The target is a cyclophilin-like domain-containing protein from Ramlibacter albus.

Target sequence: MKIVIEIDGKPIAATLDDTTMGREFAAMLPLTLTLTDYGNMEKVAELPRKLAPRDAPRGADPDIGDIAYYPAWGKVRIFYKDLGYLDGLVKLGSIDASIAPLQVPGPLRVVIKRLEPAR

Starting binder: MRRAARRAFRVLRRLYRRMRRRLSRRERRELNRALRVLVRYLRAAGAFPPELLAYFEAEGVDPNSEDQAVDLLMHAAADHGYEGVQEGLRRALQ

Every structure and outcome here is computed rather than measured.

## Binder D71

Would D71→V beat the starting design, our first baseline, at binding?

Probably not; it is predicted to fall far short. On helix 4, D71 forms a salt bridge with target R77 and packs against Y70, W73 and L86. Valine cannot pair with arginine, which may explain why the variant has no reliable placement.

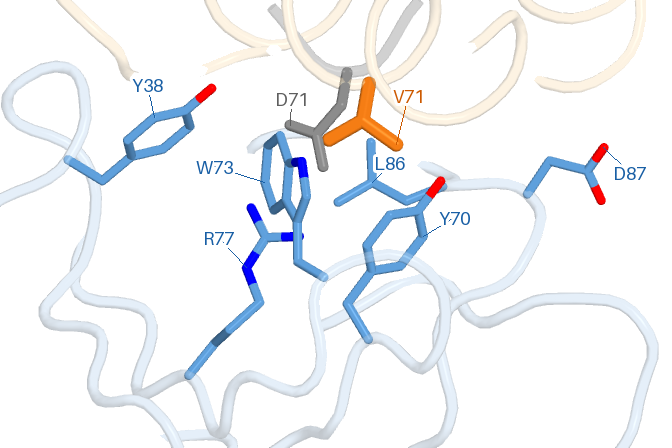
D71→V near target R77 and W73, with the old side chain gray, the new orange and target residues blue. Dashes in these pictures mark polar contacts in a single prediction; the description keeps to bonds found in a majority of the models.

## Binder D67 and L72

What happens with D67→S and L72→F?

Predicted binding gets much weaker. Both sit on helix 4: D67 touches target A72 and hydrogen-bonds to Y70 through its backbone, while L72 rests on target Y38. The variant's position is uncertain, and either edit could be responsible.

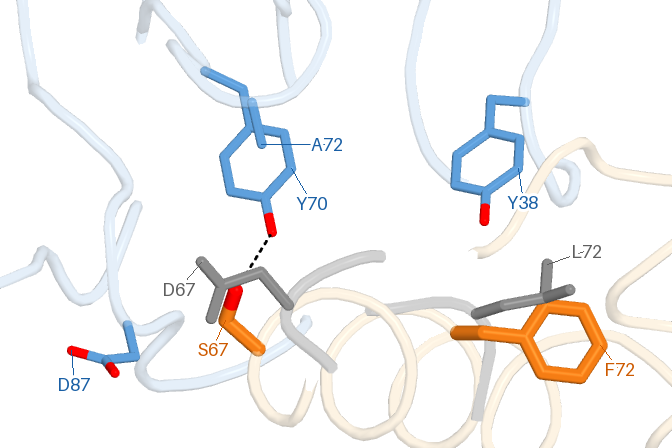
D67→S and L72→F near target Y38, Y70 and A72.

## Binder D71 and H75

Can I order D71→Y with H75→Y without losing binding?

No, expect a steep drop. H75, also on helix 4, hydrogen-bonds to target E42 amid Y38, M41 and L83. No dependable complex emerges, perhaps because two tyrosines crowd this site while removing D71's charge.

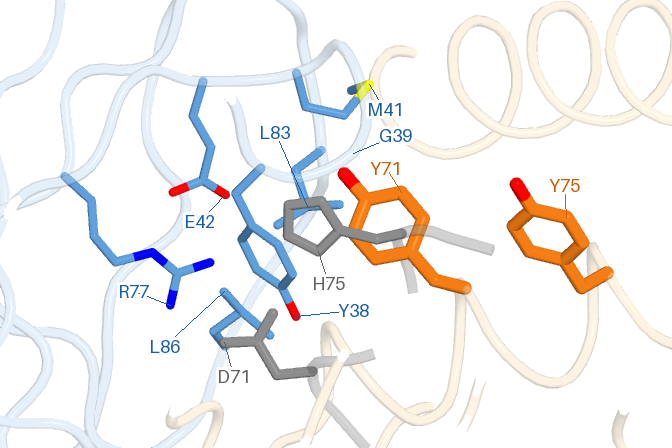
D71→Y and H75→Y overlaid on the earlier pose, near target E42 and R77.

## Binder Q68

Would a Q68→F variant outdo the baseline?

Probably not; predicted binding is far weaker, with no settled pose. Q68, on helix 4, hydrogen-bonds to target W73 and the backbone of A72. Phenylalanine's side chain can make neither bond, a likely cost.

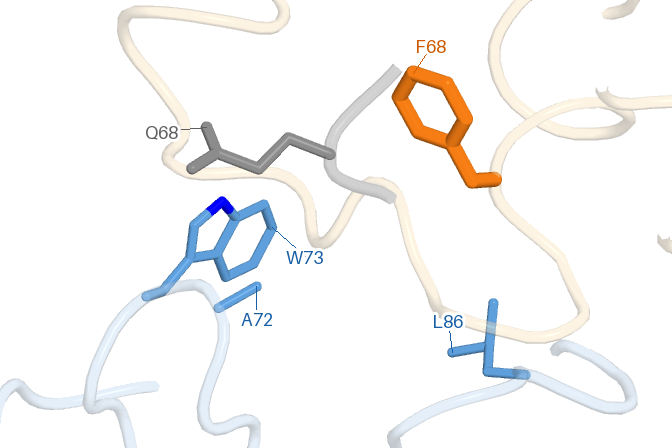
Q68→F overlaid on the earlier pose, near target A72 and W73.

## Binder D71 and H75 again

What if we go with D71→F and H75→V?

Modelled binding falls sharply, and placement is unreliable. These hydrophobic side chains cannot pair with target R77 and E42, suggesting that this patch needs polar partners.

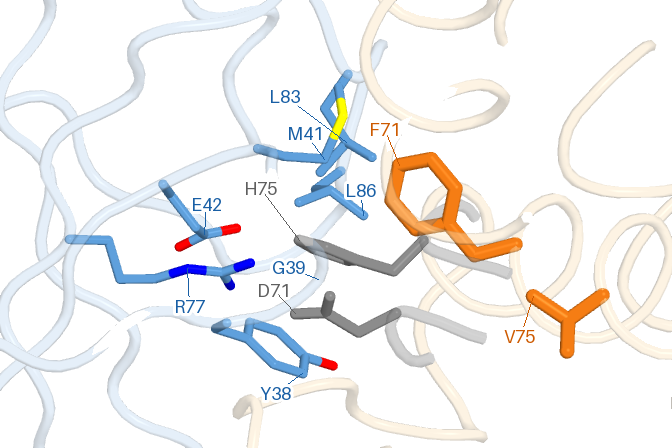
D71→F and H75→V overlaid on the earlier pose, near target E42 and R77.

## Binder R28

Can I order R28→K and keep binding?

No, binding is predicted to drop, and the pose becomes uncertain. From helix 2, R28 forms salt bridges with target D61 and D82. Lysine keeps the charge but may lack the broad tip needed to span both acids.

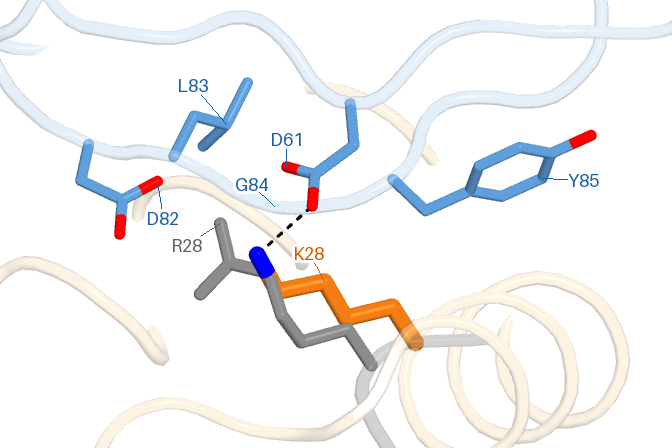
R28→K near target D61 and D82.

## Binder N32

If built, would N32→F beat the baseline?

Most likely, yes; predicted binding improves. On helix 2, N32 touches target Y85 and hydrogen-bonds to its backbone. Phenylalanine gives up that bond but covers Y85, L86 and D87. The broader packing seems to outweigh losses elsewhere, including binder Q68's hydrogen bond to target W73. This variant becomes the baseline.

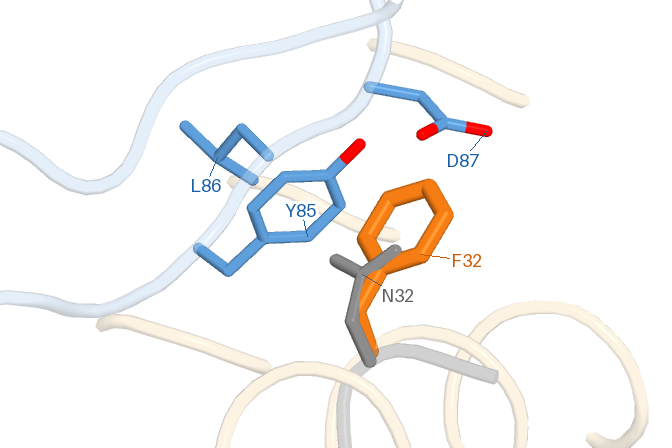
N32→F near target Y85, L86 and D87.

## Binder E59 and Q68

What do E59→R and Q68→W do to binding?

It is predicted to weaken greatly. E59, on helix 3, only grazes target Y38 and G39, while Q68 lies against W73. A bulky ring at 68 may fit poorly, but without a trustworthy pose the edits cannot be separated.

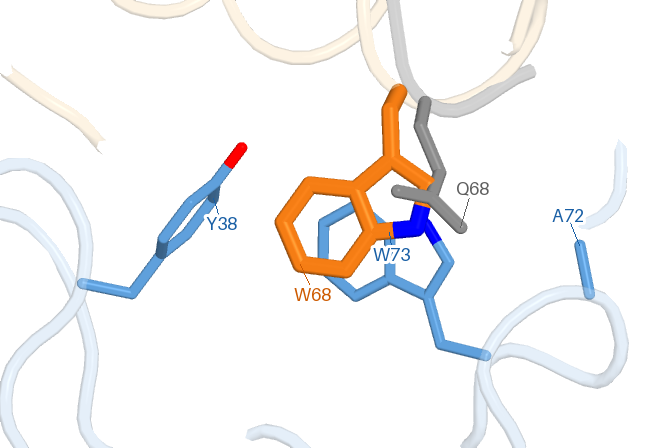
Q68→W near target A72 and W73.

## Binder F32 and L72

Can I safely order F32→H with L72→M?

No, expect much weaker binding and no clear placement. Histidine offers target Y85 and L86 a smaller, more polar ring, while methionine alters the packing against Y38. Either could hurt.

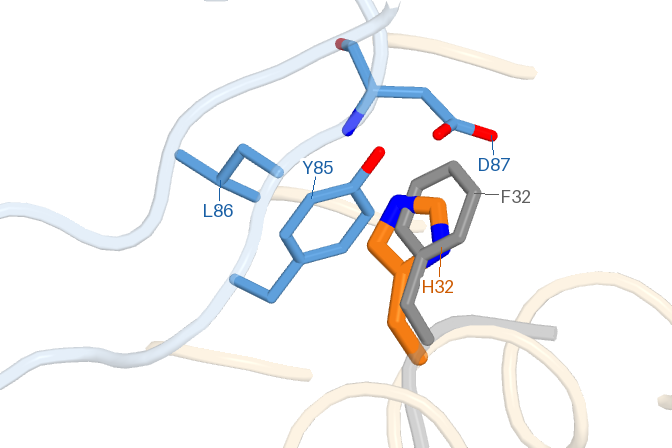
F32→H near target Y85, L86 and D87.

## Binder F32 and E59

Would F32→M with E59→W surpass the baseline?

Probably not; it falls short in prediction. Methionine keeps phenylalanine's three target neighbors, and tryptophan packs against target Y38 and G39. However, binder R28 loses its salt bridge to target D82, and binder R29 leaves Y85, possibly outweighing the added packing.

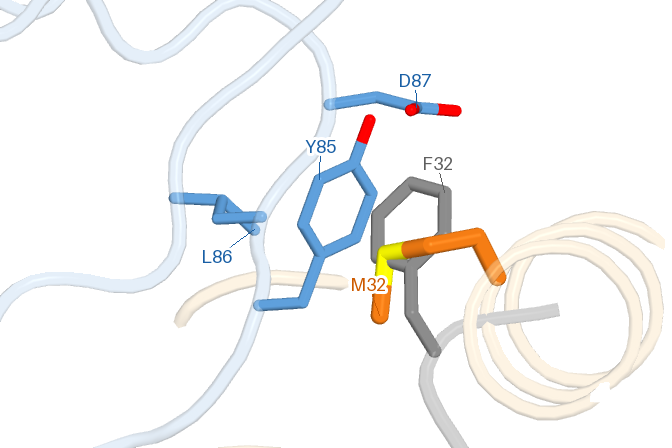
F32→M near target Y85, L86 and D87.

## Binder F32

What happens with F32→V alone?

Computed binding gets much weaker, with no convincing pose. Valine is probably too short to cover target Y85 through D87, and it cannot make asparagine's original hydrogen bond.

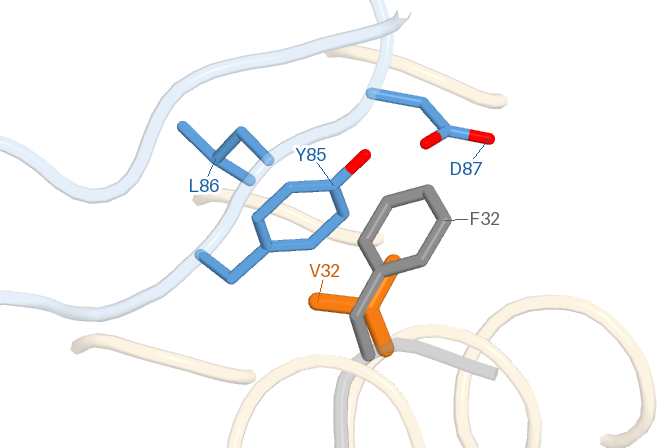
F32→V overlaid on the earlier pose, near target Y85 and L86.

## Binder F32 and D71

Can I order F32→A with D71→K without worry?

No, predicted binding plunges, and the complex is poorly defined. Alanine removes the ring covering target Y85 and L86, while lysine replaces target R77's acidic partner with a like charge. Both plausibly contribute.

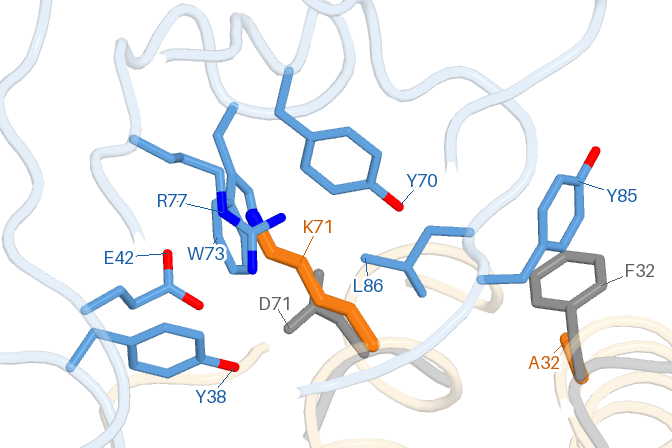
F32→A and D71→K overlaid on the earlier pose, near target R77 and Y85.

## Binder R28 again

With F32 present, would R28→K beat the baseline?

Probably not; it is predicted to trail far behind, again without a reliable pose. Arginine still bridges target D61 and D82 in this baseline, so charge alone appears insufficient.

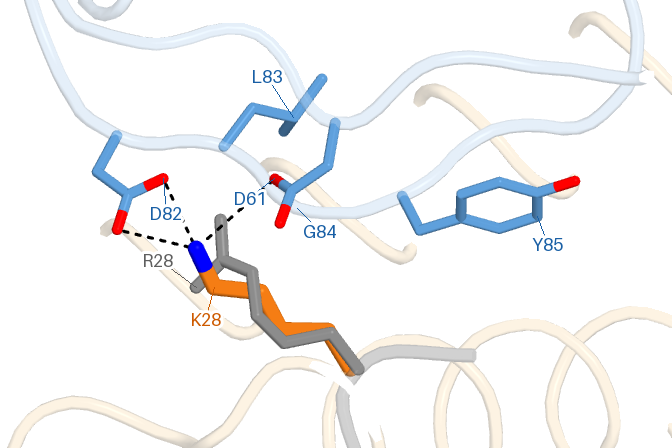
R28→K near target D61 and D82.

## Binder F32 and Q68

What if we choose F32→K and Q68→F?

Predicted binding suffers heavily, and placement is doubtful. Lysine brings charge to target Y85 and L86, where a hydrophobic ring sat. Phenylalanine at 68, beside target W73, has already fared badly alone.

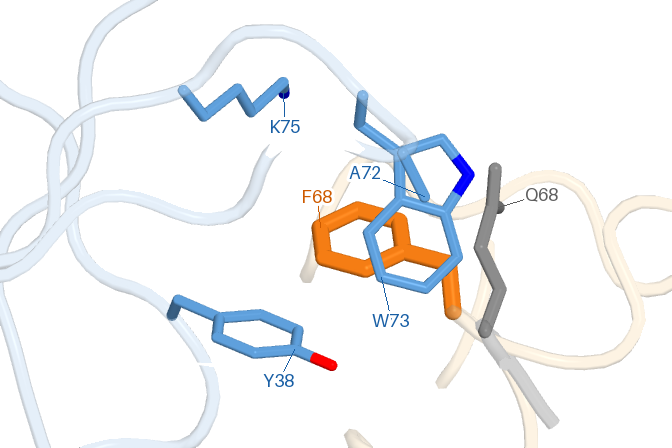
Q68→F near target A72 and W73.

## Binder E59 and M74

Can I order E59→W with M74→L without losing binding?

Yes, binding is predicted to improve. Tryptophan turns a glancing touch on target Y38 and G39 into packing. On helix 4, M74 reaches only target L83, whereas leucine also meets G84 and L86. Both plausibly fill out the interface, though neither is tested alone, and both enter the baseline.

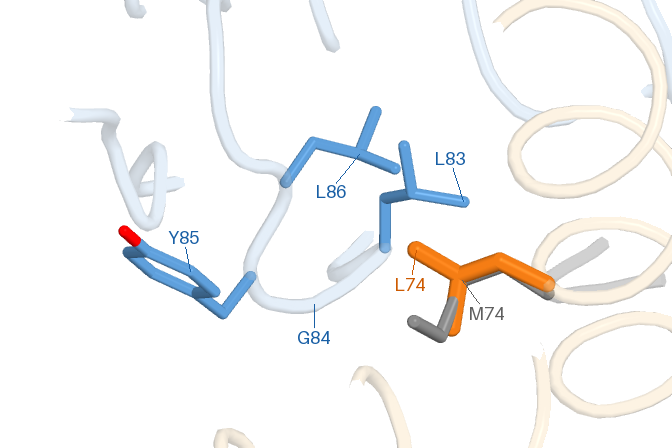
M74→L near target L83, G84 and L86.

## Binder F32 and R36

Would F32→Y with R36→H bind better than the baseline?

Probably not; the prediction is far worse. Tyrosine keeps the ring's contacts and adds a hydrogen bond to target D87's backbone. But histidine, on helix 2, loses R36's salt bridge to D87, and binder R28 releases target D82. Those lost charge pairs may explain the decline.

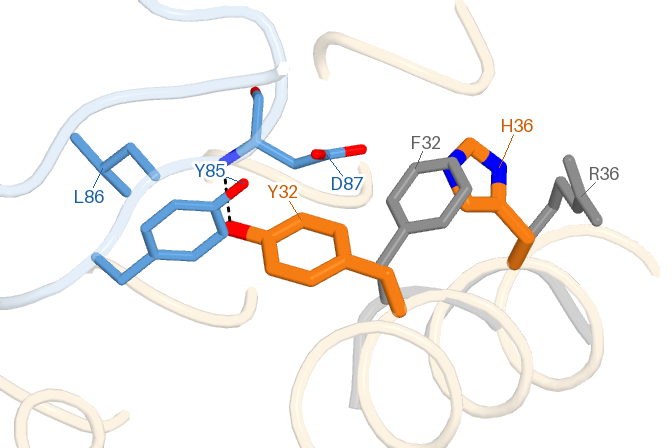
F32→Y and R36→H near target Y85 and D87, with the old binder overlaid on the new pose.

## Binder F48 and A76

What happens with F48→Y and A76→I?

Predicted binding improves. Neither loop position 48 nor helix 4 position 76 steadily touches the target, before or after, so direct contacts offer no explanation. The effect may be indirect: binder R25 gains a salt bridge and hydrogen bond with target D61, although binder D71 and L72 let go of target Y38. Both edits join the baseline.

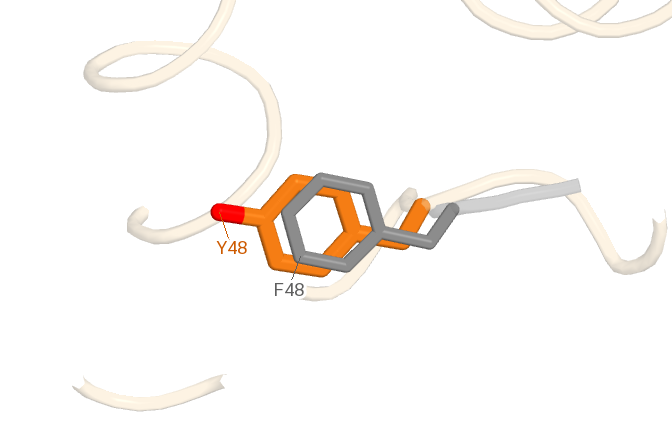
F48→Y, with no target residue close enough to draw.

## Binder L74

Can I order L74→V and preserve binding?

No, expect a large loss. Valine still touches target L83 and L86 but misses G84, and binder R25 loses its hold on target D61. The shorter side chain may seat the binder differently.

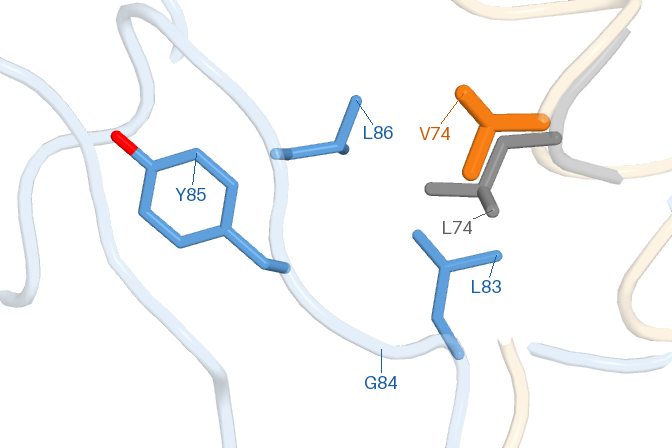
L74→V near target L83, G84 and L86.

## What this target wants

The best design carries N32→F, F48→Y, E59→W, M74→L and A76→I. It has a confidently modelled interface and is predicted to bind far better than the start.

Final binder: MRRAARRAFRVLRRLYRRMRRRLSRRERRELFRALRVLVRYLRAAGAYPPELLAYFEAWGVDPNSEDQAVDLLLHIAADHGYEGVQEGLRRALQ

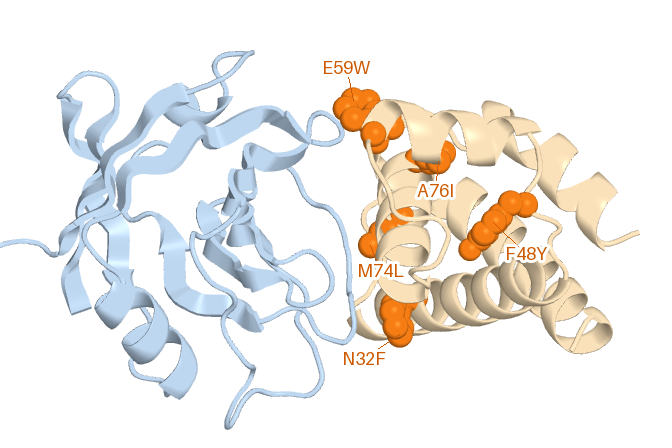
The final complex, with the target pale blue, the binder pale orange and changed side chains as orange spheres.

The predictions favor hydrophobic packing along the target's loop from L83 to D87, with binder F32 covering Y85 and L86, and binder L74 against L83 and G84. Valine fares badly at both positions. Binder W59 adds packing on target Y38, though its separate contribution is unknown.

Around that packing, they favor matched polar partners. Binder arginines 22, 25, 28 and 36 meet the target's acidic D61, D63, D82 and D87. On helix 4, binder D71 pairs with target R77, H75 with target E42, and Q68 with the backbone of target A72.

The predictions argue against removing the acid at 71, putting an aromatic ring at 68, or substituting lysine at 28. Keeping H75 and R36 also looks prudent, although they are only changed alongside other edits.